# A nanobody against PatD

The target was the heterocyst frequency control protein PatD from Cyanobacteriota.

Target sequence: MLTENQVQTVELFQKMIADLDFTDRIELHQKIRSLQKFFQDEIQSIQSDEYQVHSVLVEINKQMRLLSMDGMFLQTARQANTIETRVKQIRDRIKLLAQYCLVILGTEPD

Starting nanobody, numbered sequentially along the chain: QVQLVETGGGLVQPGGSLRLSCTASGFTFSENNMTWYRQAPGKQRELVAVILDVGGSPNYTDSVRGRFTISRDNTKNMVYLQMNSLKPEDTAVYYCNVGGGSSWGQGTQVTVSS

The two are predicted to dock like this:
């Protein structure tokens, strides 16, 4: 069960992920890396007896690692269609991350 | 070992401003996210604002968004919290920390009272 402080922290993470800006690919990659650290530092260690919360935290960690790789590949992409594909992959992963955050945030105290 | 020293708290009237400072040592400051937390009497410590280690907007909980500004100076290993339009509900001890840190400073008391 998440405490009120843990809920606010997950909400902040969700907002920061949703606000990622694709204008500068180098900055985007750097921000994704920083948000991966924020997740590791503030969210990954959340303890919960609920299997669903634990399971989703593991999956968010996986998706953050994959997002970091997506950012790196976008930064180095040279062809327009490759860039477009990488942006779509990142946008889809951001949507998936937002859905996982909602699962955690939708868990109510018993 | 990680050391955090918070300063700048005080007693102010509602609508007033304070600027908190945090001096950090014992880790590579420029490579870590820095966070301000606060703890009101009888409550658990809560996150207030975070500033990422690399470029990007600082981020805030909804209760302080638009009123507080977090900033950092990597050359001085310092984090700041500019608090404007203070409300009685902002009354708390304010702490800074590196993300994931288990060592805490003494904090700095902010009291907003009419």
């Amino acid at each position: 069960m998440l405490t009120e402080n843990q809920v606010q922290t997950v909400e902040l993470f969700q907002k920061m992920i949703a606000d990622l800006d694709f204008t500068d690919r180098i900055e985007l990659h750097q921000k994704i890396r920083s948000l991966q650290k924020f997740f590791q530092d503030e969210i990954q260690s959340i303890q919960s007896d609920e299997y669903q919360v634990h399971s989703v935290l593991v999956e968010i960690n996986k998706q953050m690692r994959l997002l970091s790789m997506d950012g790196m590949f976008l930064q180095t992409a040279r062809q327009a269609n490759t860039i477009e594909t990488r942006v779509k992959q990142i946008r889809d992963r951001i949507k998936l991350l937002a859905q996982y955050c909602l699962v955690i945030l939708g868990t109510e105290p018993d | 070992q990680v050391q955090l020293v918070e300063t700048g708290g005080g007693l102010v009237q509602p609508g007033g401003s304070l600027r908190l400072s945090c001096t950090a040592s014992g880790f590579t400051f420029s490579e870590n996210n820095m966070t301000w937390y606060r703890q009101a009497p009888g409550k658990q410590r809560e996150l207030v604002a975070v500033i990422l280690d690399v470029g990007g907007s600082p981020n805030y909980t909804d209760s302080v968004r638009g009123r507080f500004t977090i900033s950092r100076d990597n050359t001085k290993n310092m984090v700041y919290l500019q608090m404007n339009s203070l409300k009685p509900e902002d009354t708390a001890v304010y702490y800074c920390n590196v993300g994931g840190g288990s060592s805490w400073g003494q904090g700095t008391q902010v009291t907003v009272s009419s």

Nothing was measured in the lab, so every structure and outcome here is a computational prediction.

## The CDR2 loop

The first variant put leucine in place of the binder's Gly55, and predicted affinity rose sharply. Glycine had made no lasting contact, whereas leucine lay against target Glu27, probably covering the nonpolar stem of that side chain. Nearby, binder Leu52 reached target Lys31 and binder Asp53 formed a salt bridge with target Lys37. This variant became the parent.

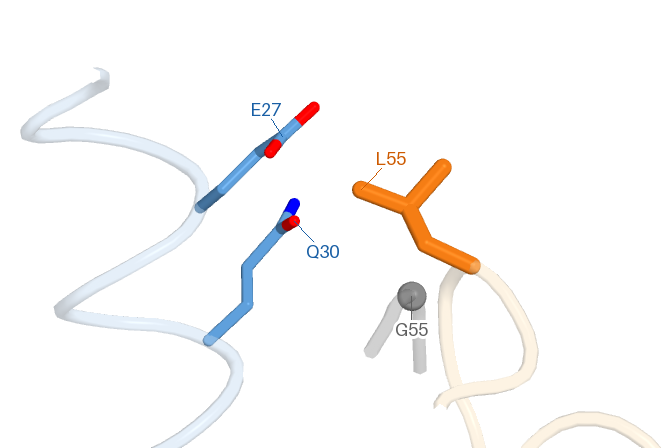
Leucine in place of Gly55 near target Glu27 and Gln30, with the old side chain gray, the new one orange and the target's residues blue. Dashes in these pictures mark polar contacts in a single prediction; the text follows the consensus of the predictions, so the two can differ.

Glutamate in place of the parent's Ser57 was predicted to improve binding. Serine had hydrogen-bonded to target Lys31; glutamate both rested against that lysine and formed a salt bridge with it. A longer side chain with a complementary charge seems to have suited it better, and the edit was carried forward.

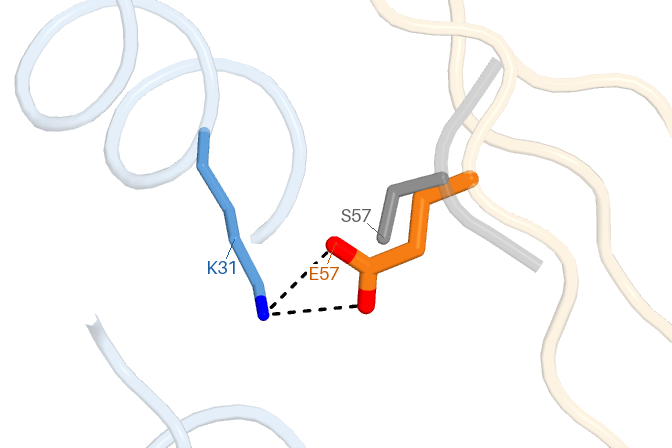
Glutamate in place of Ser57, with target Lys31.

Isoleucine in place of binder Leu52 was predicted to be severely damaging. Leucine had nestled among target Lys31, Ser34 and Leu35, but the variant could not be placed reliably on the target. Since the two residues are isomers, shape was the likely problem: isoleucine branches closer to the backbone. Leu52 stayed.

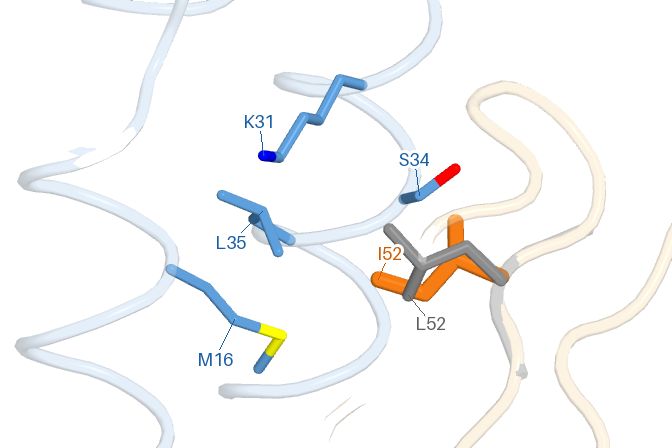
Isoleucine in place of Leu52, overlaid on the parent's pose, with target Met16, Lys31, Ser34 and Leu35.

## Along the helix from target Arg33 to Glu42

One variant combined methionine in place of Asp53 in CDR2 with asparagine in place of Gly100 in CDR3, and the pair was predicted to stabilize the complex. Aspartate's hydrogen bond to target Ser34 and salt bridge to Lys37 gave way to methionine lying across target Arg33 and Ser34. Asparagine settled against target Asp41, which glycine had only grazed.

The binder's CDR1 contacts shifted too: Glu31 traded a backbone hydrogen bond with target Lys37 for a salt bridge with target Arg33, and Asn32 took up a hydrogen bond to that lysine. Binder Leu52 also reached target Met16. The gain could not be assigned to either edit alone, and both entered the parent.

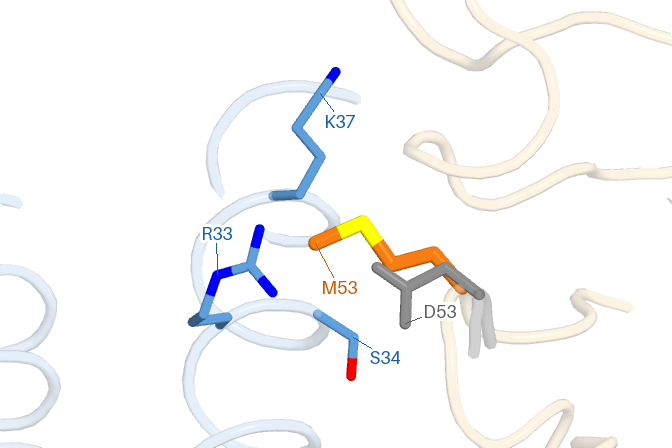
Methionine in place of Asp53, with target Arg33, Ser34 and Lys37.

Tyrosine in place of Thr35 in CDR1 was predicted to be tolerated, with no clear gain. Threonine had only brushed target Glu42, while tyrosine met target Phe38, Asp41 and Glu42 and hydrogen-bonded to Asp41. However, binder Glu46, Leu47 and Leu52 lost their respective contacts with target Asn5, Glu42 and Leu35. The ring may have redistributed contact more than it added any, and the parent was kept.

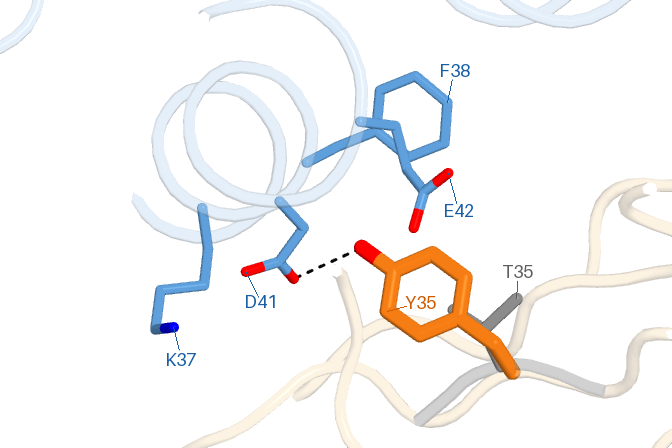
Tyrosine in place of Thr35, with target Lys37, Phe38, Asp41 and Glu42.

With serine in place of Gly99 in CDR3, predicted affinity fell steeply. Glycine had sat at the margin of target Asp41 and Glu42, and serine made fuller contact with Asp41, so the contacts did not explain the loss. Perhaps the loop needed glycine's small size or backbone freedom. The edit was dropped.

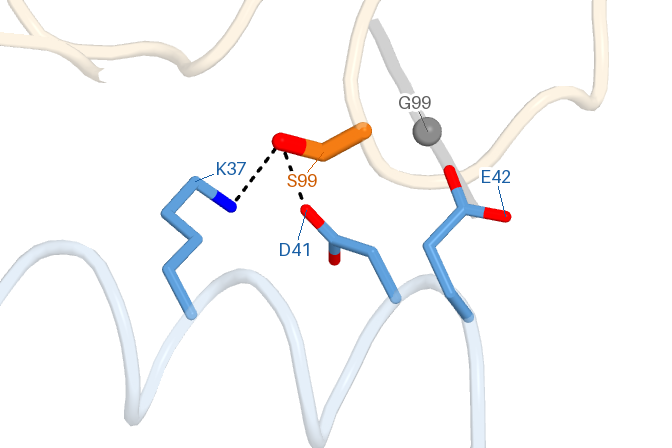
Serine in place of Gly99, with target Lys37, Asp41 and Glu42.

## CDR1 and CDR2 around target Lys31 to Phe38

Tyrosine in place of the parent's Glu57 was predicted to impair binding. The ring still leaned on target Lys31, but the salt bridge was gone, as was the contact between binder Leu52 and target Met16. Glutamate had now outperformed both serine and tyrosine, suggesting that its charge mattered, and it was retained.

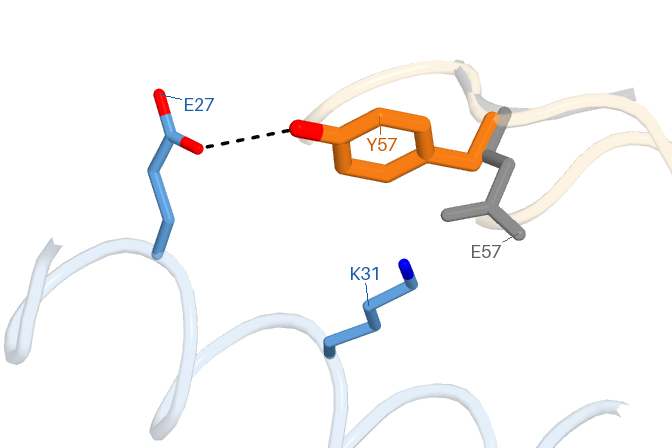
Tyrosine in place of Glu57, with target Glu27 and Lys31.

Histidine in place of binder Asn32 left predicted affinity essentially unchanged. Asparagine's hydrogen bond to target Lys37 dwindled to a glancing contact, and binder Glu31 lost its salt bridge to target Arg33. Neither interaction appeared essential, but the variant offered no advantage and was not adopted.

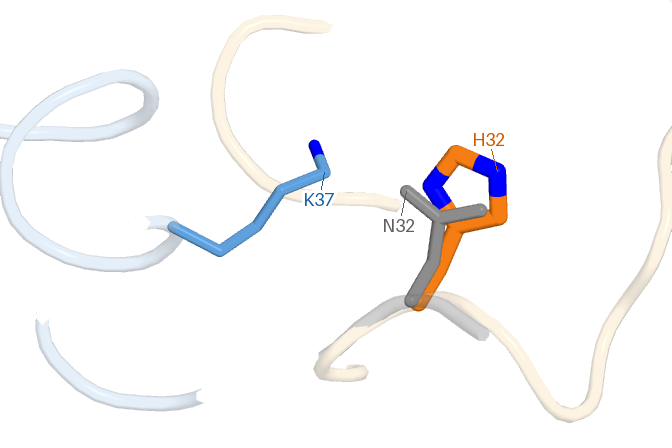
Histidine in place of Asn32, with target Lys37.

Glycine in place of binder Leu52 was predicted to destabilize the complex greatly. Leucine had spanned target Met16, Lys31, Ser34 and Leu35, whereas glycine kept only a faint touch on Ser34. New contacts elsewhere, including binder Leu47 and Val50 against target Leu12, did not make up for it. Together with the isoleucine result, this suggested a site needing both leucine's bulk and its shape. The parent stood.

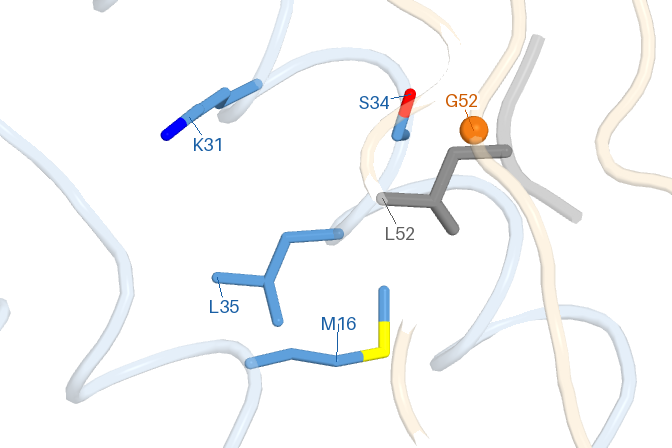
Glycine in place of Leu52, with target Met16, Lys31, Ser34 and Leu35.

Alanine in place of Asn33 in CDR1 was predicted to be highly damaging. Asparagine had hydrogen-bonded to the backbone of target Ser34, which a methyl group cannot do, and the variant had no dependable binding arrangement. That bond may have helped fix CDR1 against the helix, and Asn33 was kept.

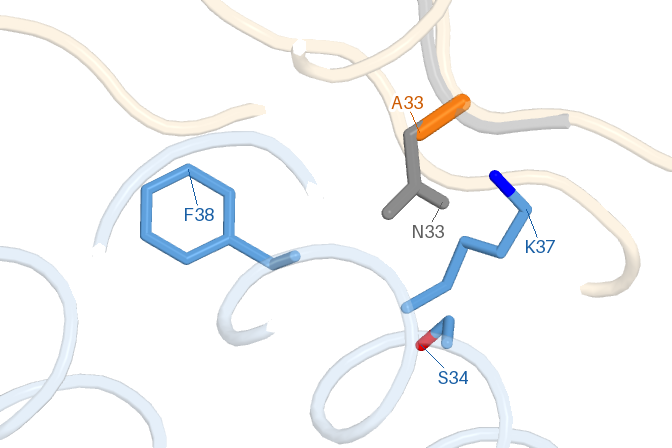
Alanine in place of Asn33, overlaid on the parent's pose, with target Ser34, Lys37 and Phe38.

Predicted affinity fell heavily with alanine in place of binder Val50. Valine had rested against the ring of target Phe38, and with alanine the position of the nanobody became uncertain. Removing two methyl groups plausibly left a gap in this hydrophobic patch. Valine remained.

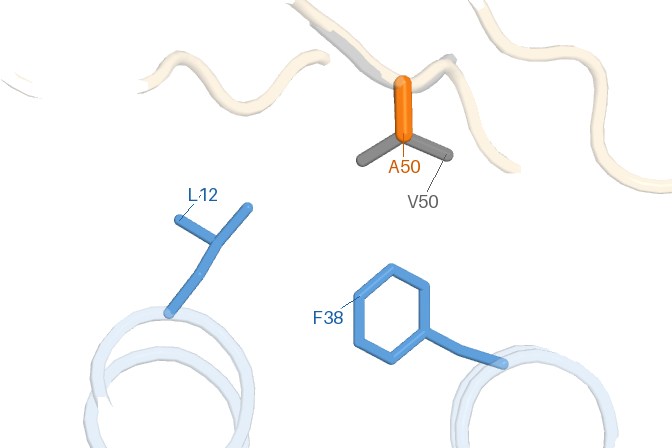
Alanine in place of Val50, overlaid on the parent's pose, with target Leu12 and Phe38.

## Near target Arg33 and Asp41

Tyrosine in place of Glu31 in CDR1 was predicted to impair binding severely. Glutamate had formed a salt bridge with target Arg33, while tyrosine found no stable partner on the target. Because the His32 variant had lost the same bridge without penalty, that loss alone seemed an insufficient explanation. The edit was discarded.

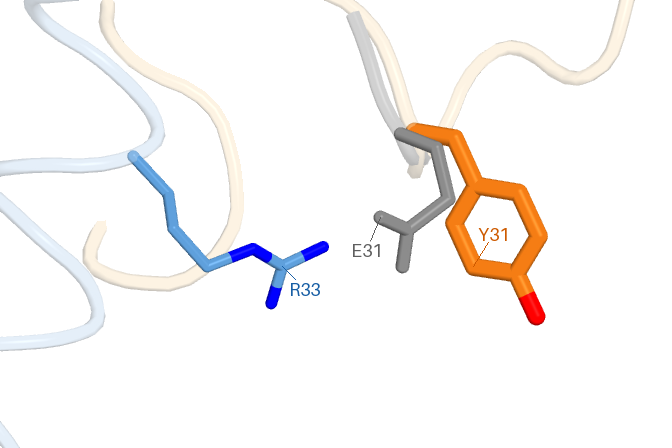
Tyrosine in place of Glu31, with target Arg33.

Aspartate in place of binder Glu31 was predicted to be tolerated, performing about as well as the parent. The shorter acid gave up the bridge to target Arg33 and only skimmed target Lys37. The position may therefore have favored a negative charge near these basic residues, or simply a less bulky polar group, over any particular pairing. The parent kept glutamate.

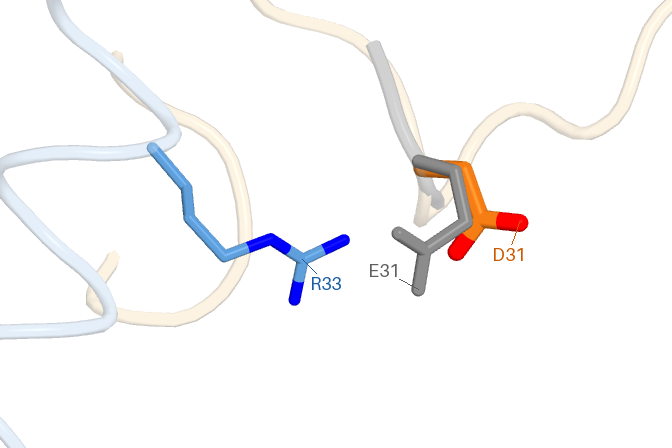
Aspartate in place of Glu31, with target Arg33.

Serine in place of the parent's Met53 was predicted to be strongly destabilizing. Serine hydrogen-bonded to target Ser34, as the original aspartate had, but lacked methionine's coverage of Arg33 and Ser34. Binder Glu31, Leu52 and Leu55 also lost their respective contacts with target Arg33, Met16 and Gln30. Serine offered neither methionine's nonpolar reach nor aspartate's charge, which may explain the result. Methionine stayed, though this comparison did not show that it alone beat aspartate.

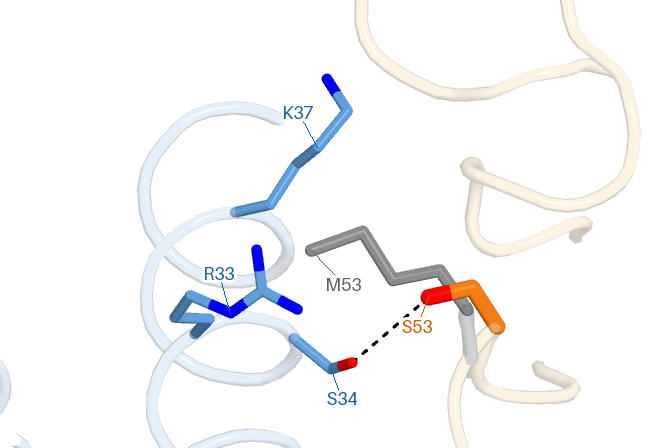
Serine in place of Met53, with target Arg33, Ser34 and Lys37.

Another variant paired isoleucine in place of binder Glu31 with threonine in place of binder Asn100, and predicted affinity fell sharply. The original residues had engaged target Arg33 and Asp41 respectively, but the variant gave no trustworthy complex in which to inspect their replacements. Either edit, or both, could have been responsible, and neither was kept.

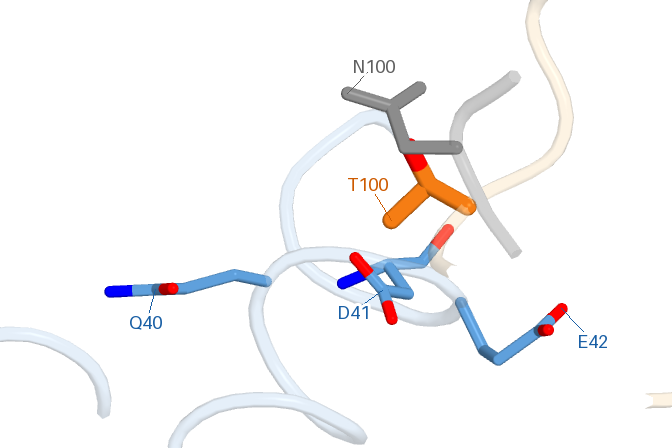
Threonine in place of Asn100, overlaid on the parent's pose, with target Gln40, Asp41 and Glu42.

Phenylalanine in place of binder Glu31, together with arginine in place of binder Gly99, was predicted to be very damaging. Glutamate had paired with target Arg33 and glycine had skirted target Asp41 and Glu42; the variant's placement was too uncertain to show new contacts. The earlier tyrosine at 31 and serine at 99 made both edits suspect, but their effects could not be separated. Both were dropped.

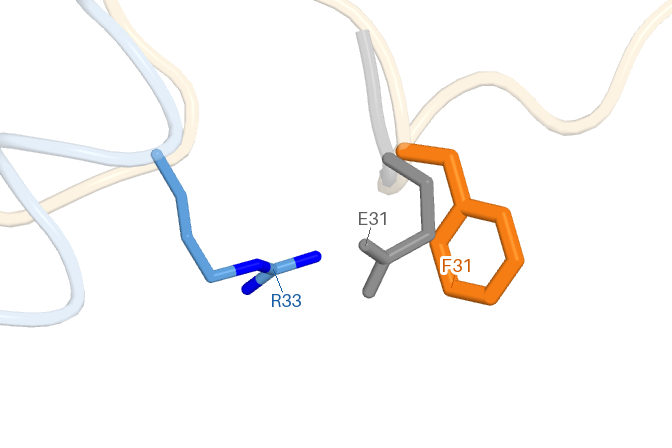
Phenylalanine in place of Glu31, overlaid on the parent's pose, with target Arg33.

## CDR2 beside target Glu27 and Gln30

Glycine in place of the parent's Leu55, a return to the starting residue, was predicted to impair binding. Leucine had by then covered both target Glu27 and Gln30, and glycine held on to neither. The loss was clear, though less marked than the original gain, and supported the idea that leucine's added surface helped. Leucine was retained.

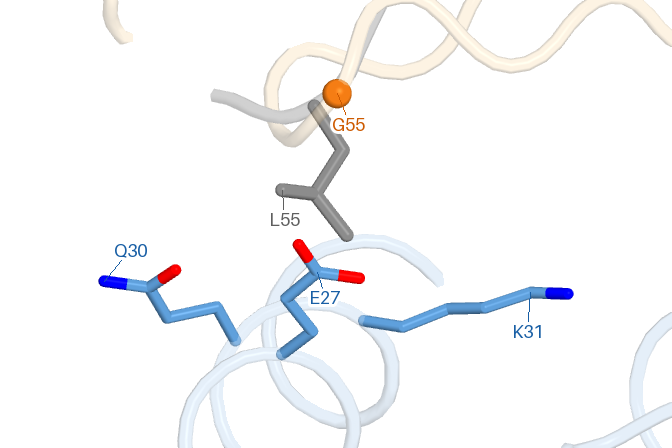
Glycine in place of Leu55, with target Glu27, Gln30 and Lys31.

## What the predictions favor against PatD

The best design overall carried Met53, Leu55, Glu57 and Asn100. It had a confidently modelled interface and was predicted to bind far better than the starting nanobody.

Final sequence: QVQLVETGGGLVQPGGSLRLSCTASGFTFSENNMTWYRQAPGKQRELVAVILMVLGEPNYTDSVRGRFTISRDNTKNMVYLQMNSLKPEDTAVYYCNVGNGSSWGQGTQVTVSS

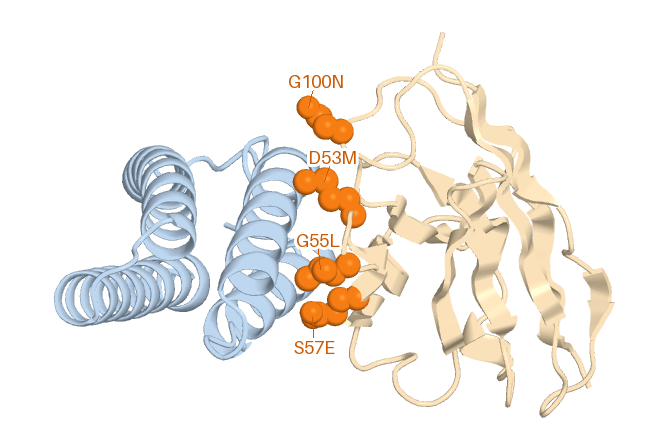
The whole final complex, with the target pale blue, the binder pale orange and the side chains that differ from the start as orange spheres.

The predictions favored a largely nonpolar CDR2 lying along the target's helix from Glu27 to Phe38. The binder did best with valine at 50 against target Phe38, leucine at 52 among target Met16, Lys31, Ser34 and Leu35, methionine at 53 over target Arg33 and Ser34, and leucine at 55 over target Glu27 and Gln30. Even charged and polar target residues offered useful surface to these side chains.

Among the binder's polar residues, the predictions favored Asn33 for its hydrogen bond to the backbone of target Ser34, Glu57 opposite target Lys31, and either acid at 31. Asn100 against target Asp41 belonged to the best design, but its own contribution was never isolated. Positions 32 and 35 each accepted a larger residue without benefit. The binder's framework also contributed contacts, with Tyr37 at target Glu42, Leu47 at Phe38 and Glu42, and Arg45 and Glu46 at Asn5, although these positions went untested.

On these predictions, a binder should avoid shrinking the side chains at 50, 52, 53 or 55, swapping Leu52 for isoleucine, removing the amide at 33, putting tyrosine at 31 or 57, or adding even a serine side chain at Gly99.